Designing a minibinder against ferredoxin:thioredoxin reductase

The target was a bacterial ferredoxin:thioredoxin reductase, an iron-sulfur enzyme that passes electrons from ferredoxin to thioredoxin. Its sequence, possibly a single domain of the protein, was: MNDTIEKFETDARKLVDDYVAENPYELNPDSHHVDKIIKSLAKRKLKNGFFYCPCRMLSDDKEIDAKIICPCEYHKEEIEKDGICSCDLFVSPDYKPASAV

The site combined a helical stretch rich in histidine and basic residues with two cysteine-bearing loops. Facing it was a helical minibinder of 94 residues, which began as: NRARMVRRIRRLVRGSTRRGRRIIELYIRILELAQRLRNRAFVNMPEEAARDLEHVSEMVRRGEDYDRIIEILESMLEQLQDALQMQREDEENQ

A model of the two together, with the target as the first chain:
């Protein structure tokens, strides 16, 4: 009934928290960035009907768009390679921010 | 590169109609906004936007409906404006 931005923010937070609880990844320790991504996921749900990654372009192709519903098809490979996915949401457990290097 | 893409869409659209001029305007605006993205989180958006614009150029070449093409371009523009807004908010918090 109430498809509000606040409801979708709650749903996006739960989606992300559930994912890291069930998988060998963690959230980026930059909680301010994580909060912005969650708000942007909520906007994507409100505007486009799914939690599309806010850091990638939606296209005129449903097959391409399905690949970027959070967590996107690409995040595991990116985390394995770089320690962090390209939208800076999920990290490997041993990820060290650039300042620690 | 950007200049090559702009020359191609201008050639393909035959910008004598209102809708043709709108397509060229949106296309150029999208390229301009994509160049302003600097936040690492948007590292993929410039190349994805360019790929989508090349798809639009191919749609124009095939003679697809200009109203549909305009809808696609307007959606791309809105997405880039949203990303740039998030980028500005990040810069204000630093």

On the target, the helical stretch ran from His32 to Lys47, and the loops from Pro54 to Asp60 and from Cys85 to Asp88. All structures here were computed, and every verdict on binding is a prediction from a modeled interface, not a measurement. Each trial made replacements in the best design so far, called the template, and was judged against it.

1. N44S+E78Q was expected to hurt badly. In the template, Asn44 on binder helix 3 hydrogen-bonded to the target's Ser86, and Glu78 on binder helix 4 formed a salt bridge with the target's Lys47. Serine has a shorter reach and glutamine has no charge, so these links may have weakened. The variant could not be placed reliably on the target, and the starting design stayed.

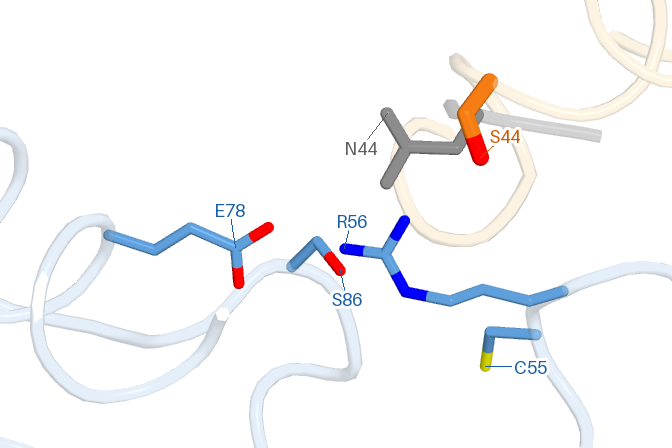
N44S near the target's Cys55, Arg56 and Ser86, with the old side chain in gray, the new one in orange and target residues in blue. These views use one predicted model apiece and draw its polar contacts as dashes; the text goes by what most predictions agree on, which may be fewer bonds.

2. Q79L+D90E was also predicted to hurt a great deal. Gln79 on binder helix 4 had hydrogen-bonded to the target's Arg44 and Leu58 backbone, which a leucine side chain cannot do. Binder Asp90 had paired with target Lys36, and glutamate kept that charge. Q79L was the more drastic change chemically, but no dependable model of the complex emerged, and neither replacement was tested alone.

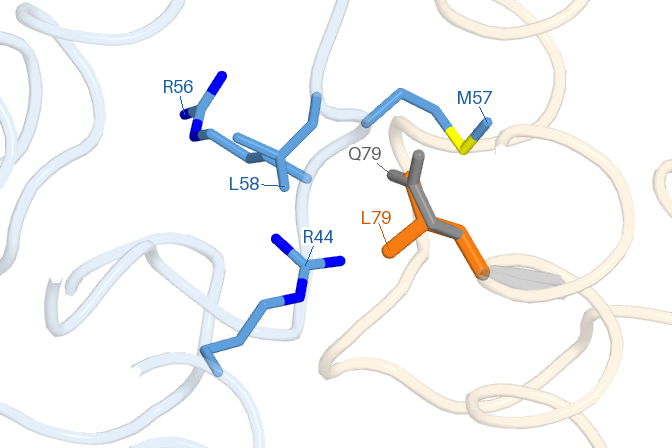
Q79L, with the variant overlaid on the template's pose, beside the target's Arg44, Met57 and Leu58.

3. The prediction for N44K+D52H was that it would hurt. On binder helix 3, Lys44 rested against target Ser86 without the hydrogen bond that asparagine had made, while His52 leaned on target Met57, which aspartate had only grazed. Binder Arg40 also lost its hydrogen bond to the target's Cys85 backbone. The added packing apparently did not repay the polar losses.

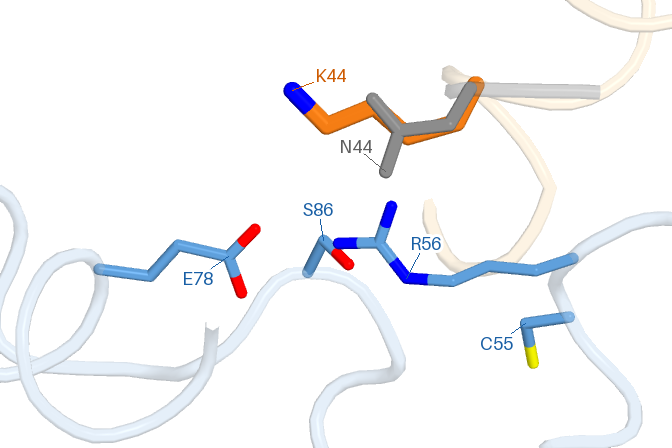
N44K beside the target's Cys55, Arg56 and Ser86.

4. A41I+I72L was expected to help, and it became the template. Ala41, in the binder loop before helix 3, had touched only Cys87 of the target, whereas isoleucine also reached His33, Cys55 and Asp88. On helix 4, Leu72 lay against target Asp60 just as isoleucine had. Better filling of the space between the target's loops and helix plausibly outweighed the loss of binder Arg40's bond to the target's Cys85 backbone, though the replacements came as a pair.

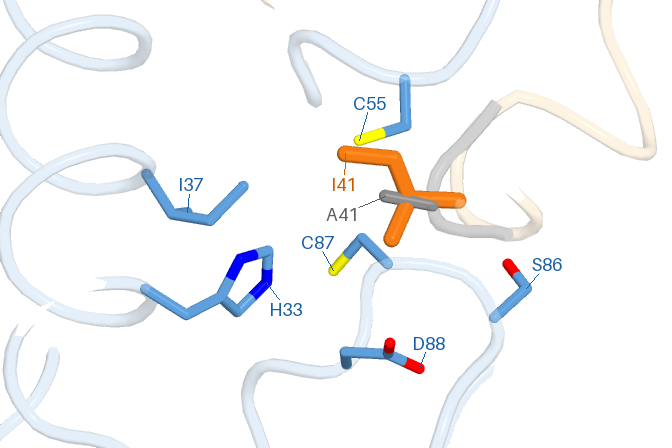
A41I among the target's His33, Cys55, Cys87 and Asp88.

5. Against the new template, D52S+L72T was expected to hurt. Binder Asp52 had rested on target Ser59, but serine made no lasting contact, and Thr72 only brushed target Asp60. Hydrogen bonds also disappeared between binder Arg40 and the target's Ser86 backbone, and between binder Gln79 and target Arg44. The smaller side chains probably loosened the hold on the target loop.

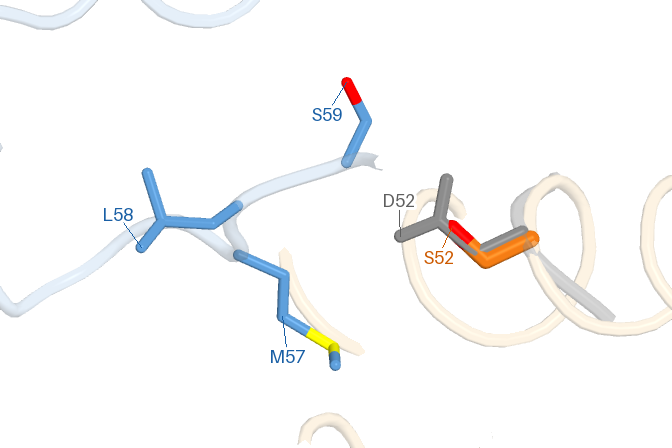
D52S next to the target's Met57, Leu58 and Ser59.

6. I41Q+L72I was predicted to make little difference, so the template stayed. Gln41 kept the packing against the target's His33, Cys55 and Cys87, though not Asp88, and Ile72 still met target Asp60. Binder Arg40 regained its bond to the target's Cys85 backbone, and binder Ala49 touched target Met57 again. This variant differed from the start only at position 41 yet matched the improved template, suggesting that even a polar side chain could usefully fill the space alanine left.

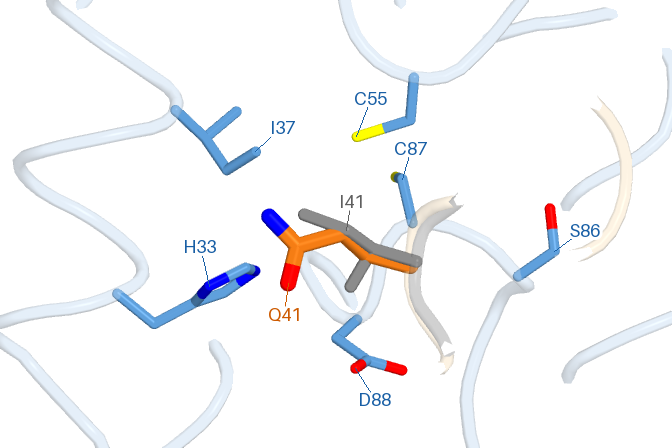
I41Q with the target's His33, Cys55, Cys87 and Asp88.

7. E48V+R68I was expected to hurt severely. Glu48 on binder helix 3 had formed a salt bridge with the target's Arg56 and a hydrogen bond to its Met57 backbone, while valine retained only packing against Met57. On helix 4, Ile68 offered nothing in place of arginine's salt bridge with target Asp60. Binder Arg40 lost its bond to target Ser86 too. Hydrocarbon side chains seemed poor partners for this charged loop, although the damage could not be divided between them.

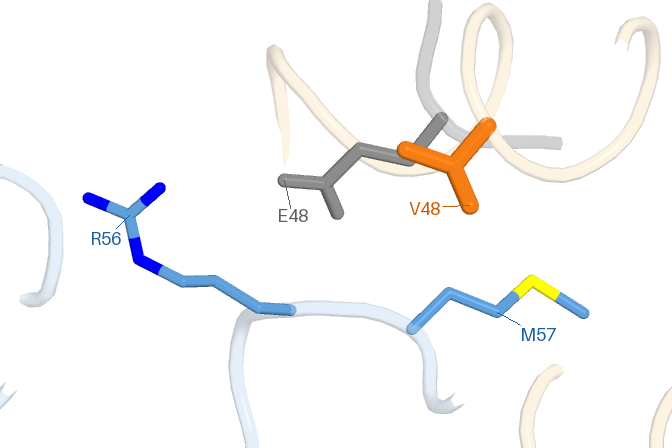
E48V facing the target's Arg56 and Met57.

8. M45Q+H55Y, both on binder helix 3, was likewise predicted to hurt greatly. Met45 had lain across the target's Cys55, Arg56 and Met57, and binder His55 had hydrogen-bonded to target Asp60. Glutamine may have been too polar for the first role, or tyrosine too large for the second. The variant's position on the target was too uncertain to tell.

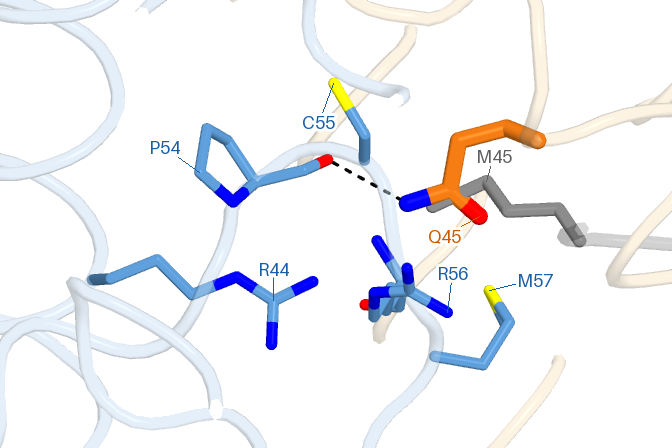
M45Q near the target's Pro54, Cys55, Arg56 and Met57.

9. In the binder loop, R40I+F42N was expected to hurt sharply. Arg40 had made a salt bridge with the target's Asp88 and a hydrogen bond to its Ser86 backbone, while Phe42 had covered target Cys55. No trustworthy bound arrangement was found for the variant. Removing a charge and an aromatic ring together may have left the loop too little to hold on with.

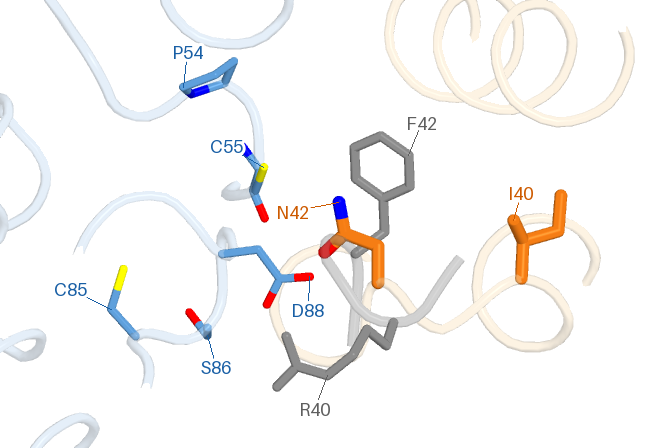
R40I+F42N, superimposed on the template's pose, with the target's Cys55, Ser86 and Asp88.

10. Two alanine replacements, I41A+R68A, were expected to hurt. Binder position 41 fell back to touching only target Cys87, and position 68 gave up its salt bridge with target Asp60. Contacts returned between binder Arg40 and target Cys85, and between binder Ala49 and target Met57, but apparently did not make up for the missing bulk and charge.

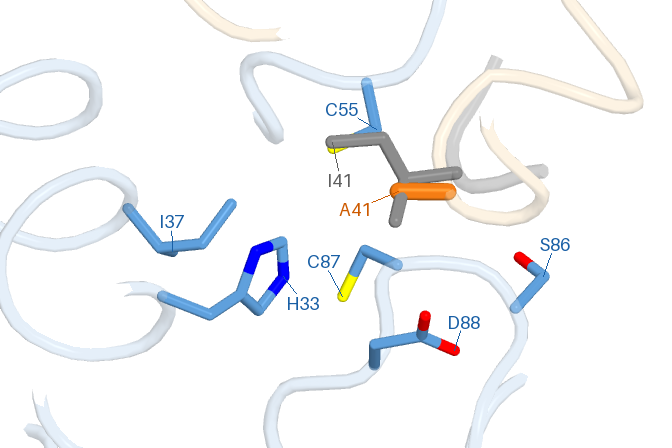
I41A amid the target's His33, Cys55, Cys87 and Asp88.

11. I41L+R51K was predicted to hurt, conservative as it looked. Leu41 still reached the target's His33, Cys87 and Asp88 but missed Cys55, and binder Arg40 lost its bond to the target's Ser86 backbone. Arg51 on binder helix 3 had only skimmed the target, and lysine made no stable contact. Side-chain shape at position 41 was therefore the likelier explanation, though not a proven one.

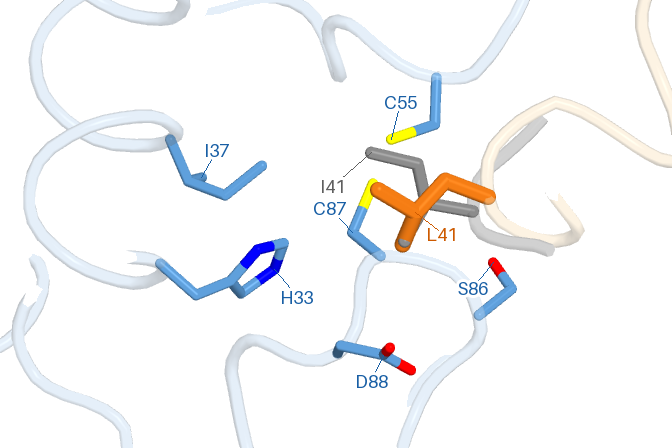
I41L alongside the target's His33, Cys55, Cys87 and Asp88.

12. The aromatic pair I41Y+M45F was expected to hurt. Tyr41 touched the same target residues as isoleucine, and Phe45 added target Pro54 to methionine's contacts. Elsewhere, binder Arg40 lost its bond to target Ser86, and binder Gln79 came away from target Met57. The rigid rings may have nudged their neighbors out of place, so touching more of the target need not mean fitting it better.

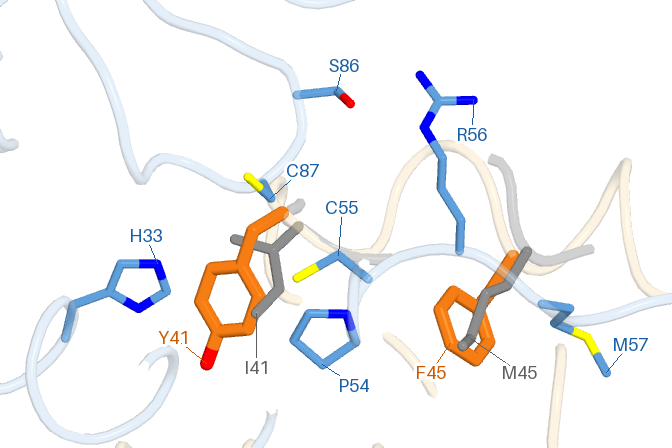
I41Y+M45F with the target's His33, Pro54, Cys55, Met57 and Cys87.

13. On binder helix 3, N44R+D52Y was predicted to hurt. Asn44 had made only glancing contact in this template, whereas arginine hydrogen-bonded to target Ser86 but brought a positive charge close to target Arg56. Binder Glu48 lost its salt bridge and packing with that arginine, and binder Arg40 lost its bond to target Ser86. Tyr52 lay against the target's Met57 as well as Ser59, but charge repulsion may have outweighed any gain.

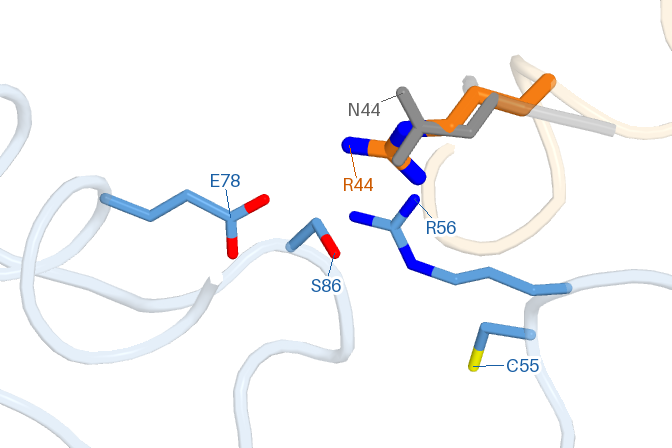
N44R close to the target's Cys55, Arg56 and Ser86.

14. I41V+D90W was expected to hurt as well. The shorter Val41 no longer reached target His33, and binder Arg40 again let go of target Ser86. Near the end of binder helix 4, Trp90 settled against the target's His33 and Lys36 but could not replace aspartate's salt bridge to the lysine. Either replacement could have been responsible.

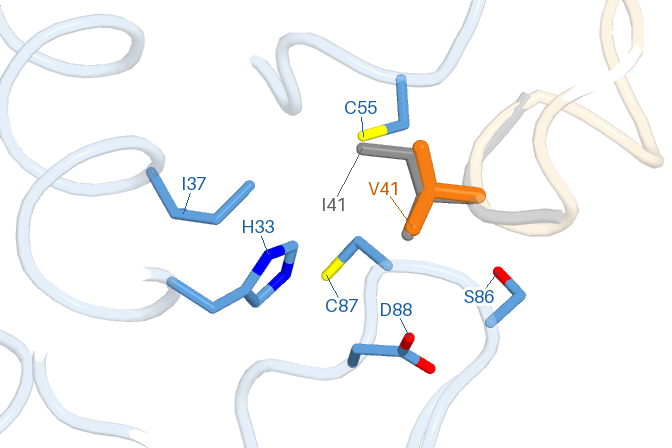
I41V near the target's His33, Cys55, Cys87 and Asp88.

15. I28T+D52N was expected to help, and both replacements passed into the template. Asn52 kept aspartate's contact with the target's Ser59 and added a hydrogen bond to its Leu58 backbone. An amide can donate a hydrogen bond where a carboxylate cannot, and it also removes a negative charge near target Asp60. Position 28 on binder helix 2 had no lasting contact with the target before or after, though an indirect contribution remained possible.

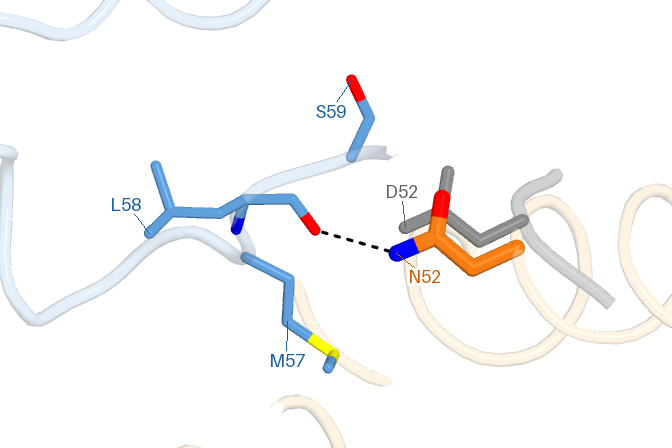
D52N beside the target's Met57, Leu58 and Ser59.

16. Compared with that template, I41R+E48D was predicted to hurt. Arg41 gained a hydrogen bond to the target's His33 but stopped packing against its Asp88. Asp48 kept the bond to the target's Met57 backbone yet lost the salt bridge and packing with Arg56, probably because it is one carbon shorter than glutamate. New contacts from binder Asn44 to the target's Arg56 and Ser86, and from binder Ala49 to target Met57, did not appear to compensate.

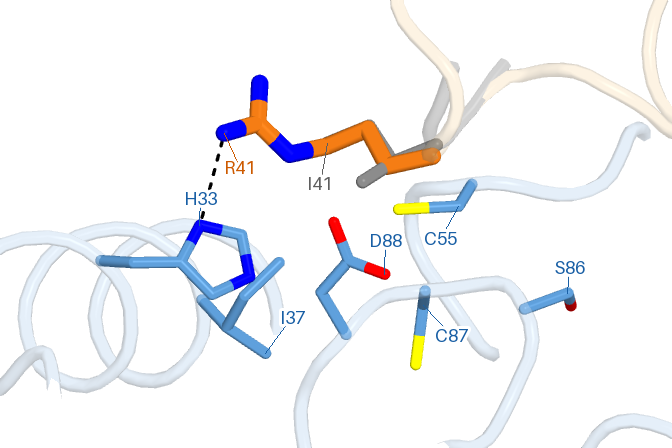
I41R among the target's His33, Cys55, Cys87 and Asp88.

17. For R40V+F42Y, the expectation was again that it would hurt. Tyr42 sat against target Cys55 as phenylalanine had, but Val40 lost the salt bridge with target Asp88 and hardly reached the surface. The missing charge was the most visible cause, although an effect of tyrosine's hydroxyl could not be excluded.

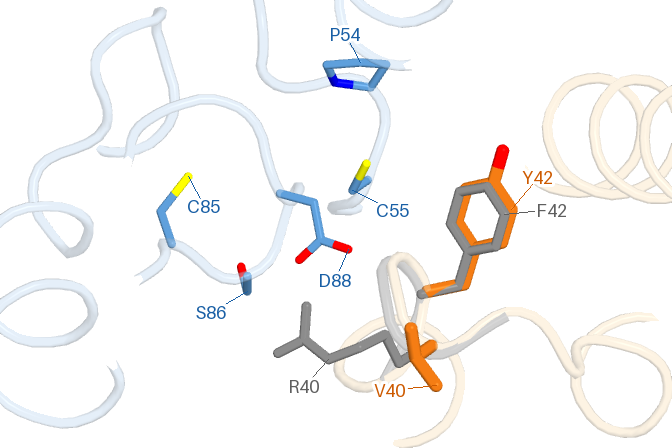
R40V+F42Y facing the target's Cys55, Ser86 and Asp88.

18. F42L+L72N was expected to hurt. Leu42 preserved the binder loop's contact with target Cys55, though without an aromatic face, while Asn72 on helix 4 nearly lost touch with target Asp60. As with threonine in trial 5, a small polar residue at position 72 seemed to pack less well than leucine, but both were tested alongside other replacements.

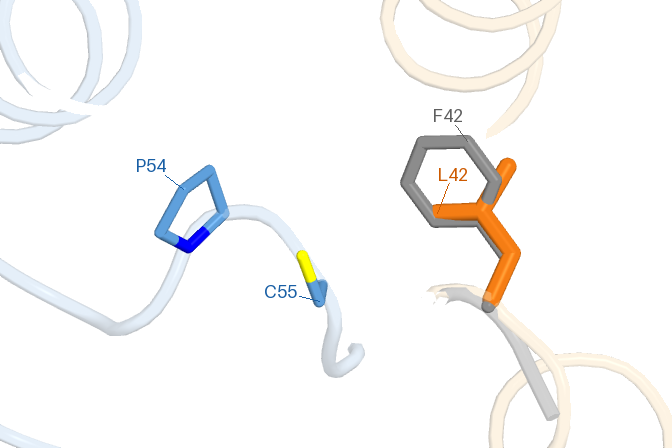
F42L next to the target's Pro54 and Cys55.

The best design was the template from trial 15, carrying I28T+A41I+D52N+I72L. Together these replacements were expected to help greatly relative to the start, and the interface was modeled with confidence. Its sequence was: NRARMVRRIRRLVRGSTRRGRRIIELYTRILELAQRLRNRIFVNMPEEAARNLEHVSEMVRRGEDYDRIIELLESMLEQLQDALQMQREDEENQ

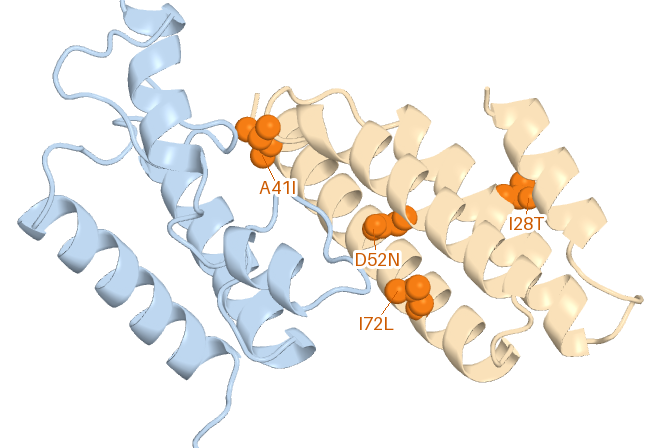
The whole final complex, with the target in pale blue, the binder in pale orange and side chains that differ from the start as orange spheres.

Overall, the predictions favored a binder with nonpolar packing around the target's Cys55, Met57 and Cys87, bordered by matched charges and hydrogen bonds. In the binder loop, that meant a positive Arg40 for target Asp88, an aromatic Phe42 for target Cys55, and a medium-sized residue at position 41, where isoleucine or glutamine spanned the target's His33, Cys55 and Cys87. On helix 3, they favored a flexible Met45, the full reach of Glu48 toward target Arg56, an amide at position 52 for the target's Leu58 backbone, and His55 for target Asp60.

On helix 4, the favored design set Arg68 and Leu72 against target Asp60, a hydrogen-bonding Gln79 between the target's Arg44 and Leu58, and acidic Glu78 and Asp90 opposite the target's Lys47 and Lys36. Binder Met76 and Leu80 covered target Met57, binder Asp82 paired with target Lys43, and binder Asn93 bonded to target His32, but these were never varied. Because replacements came in pairs, most single-position preferences remained inferences. With that caution, the predictions argued against trading salt bridges for hydrophobic bulk, putting rings at binder positions 41 and 45 together, using small polar residues at 72, or placing a positive charge at 44, close to the target's Arg56.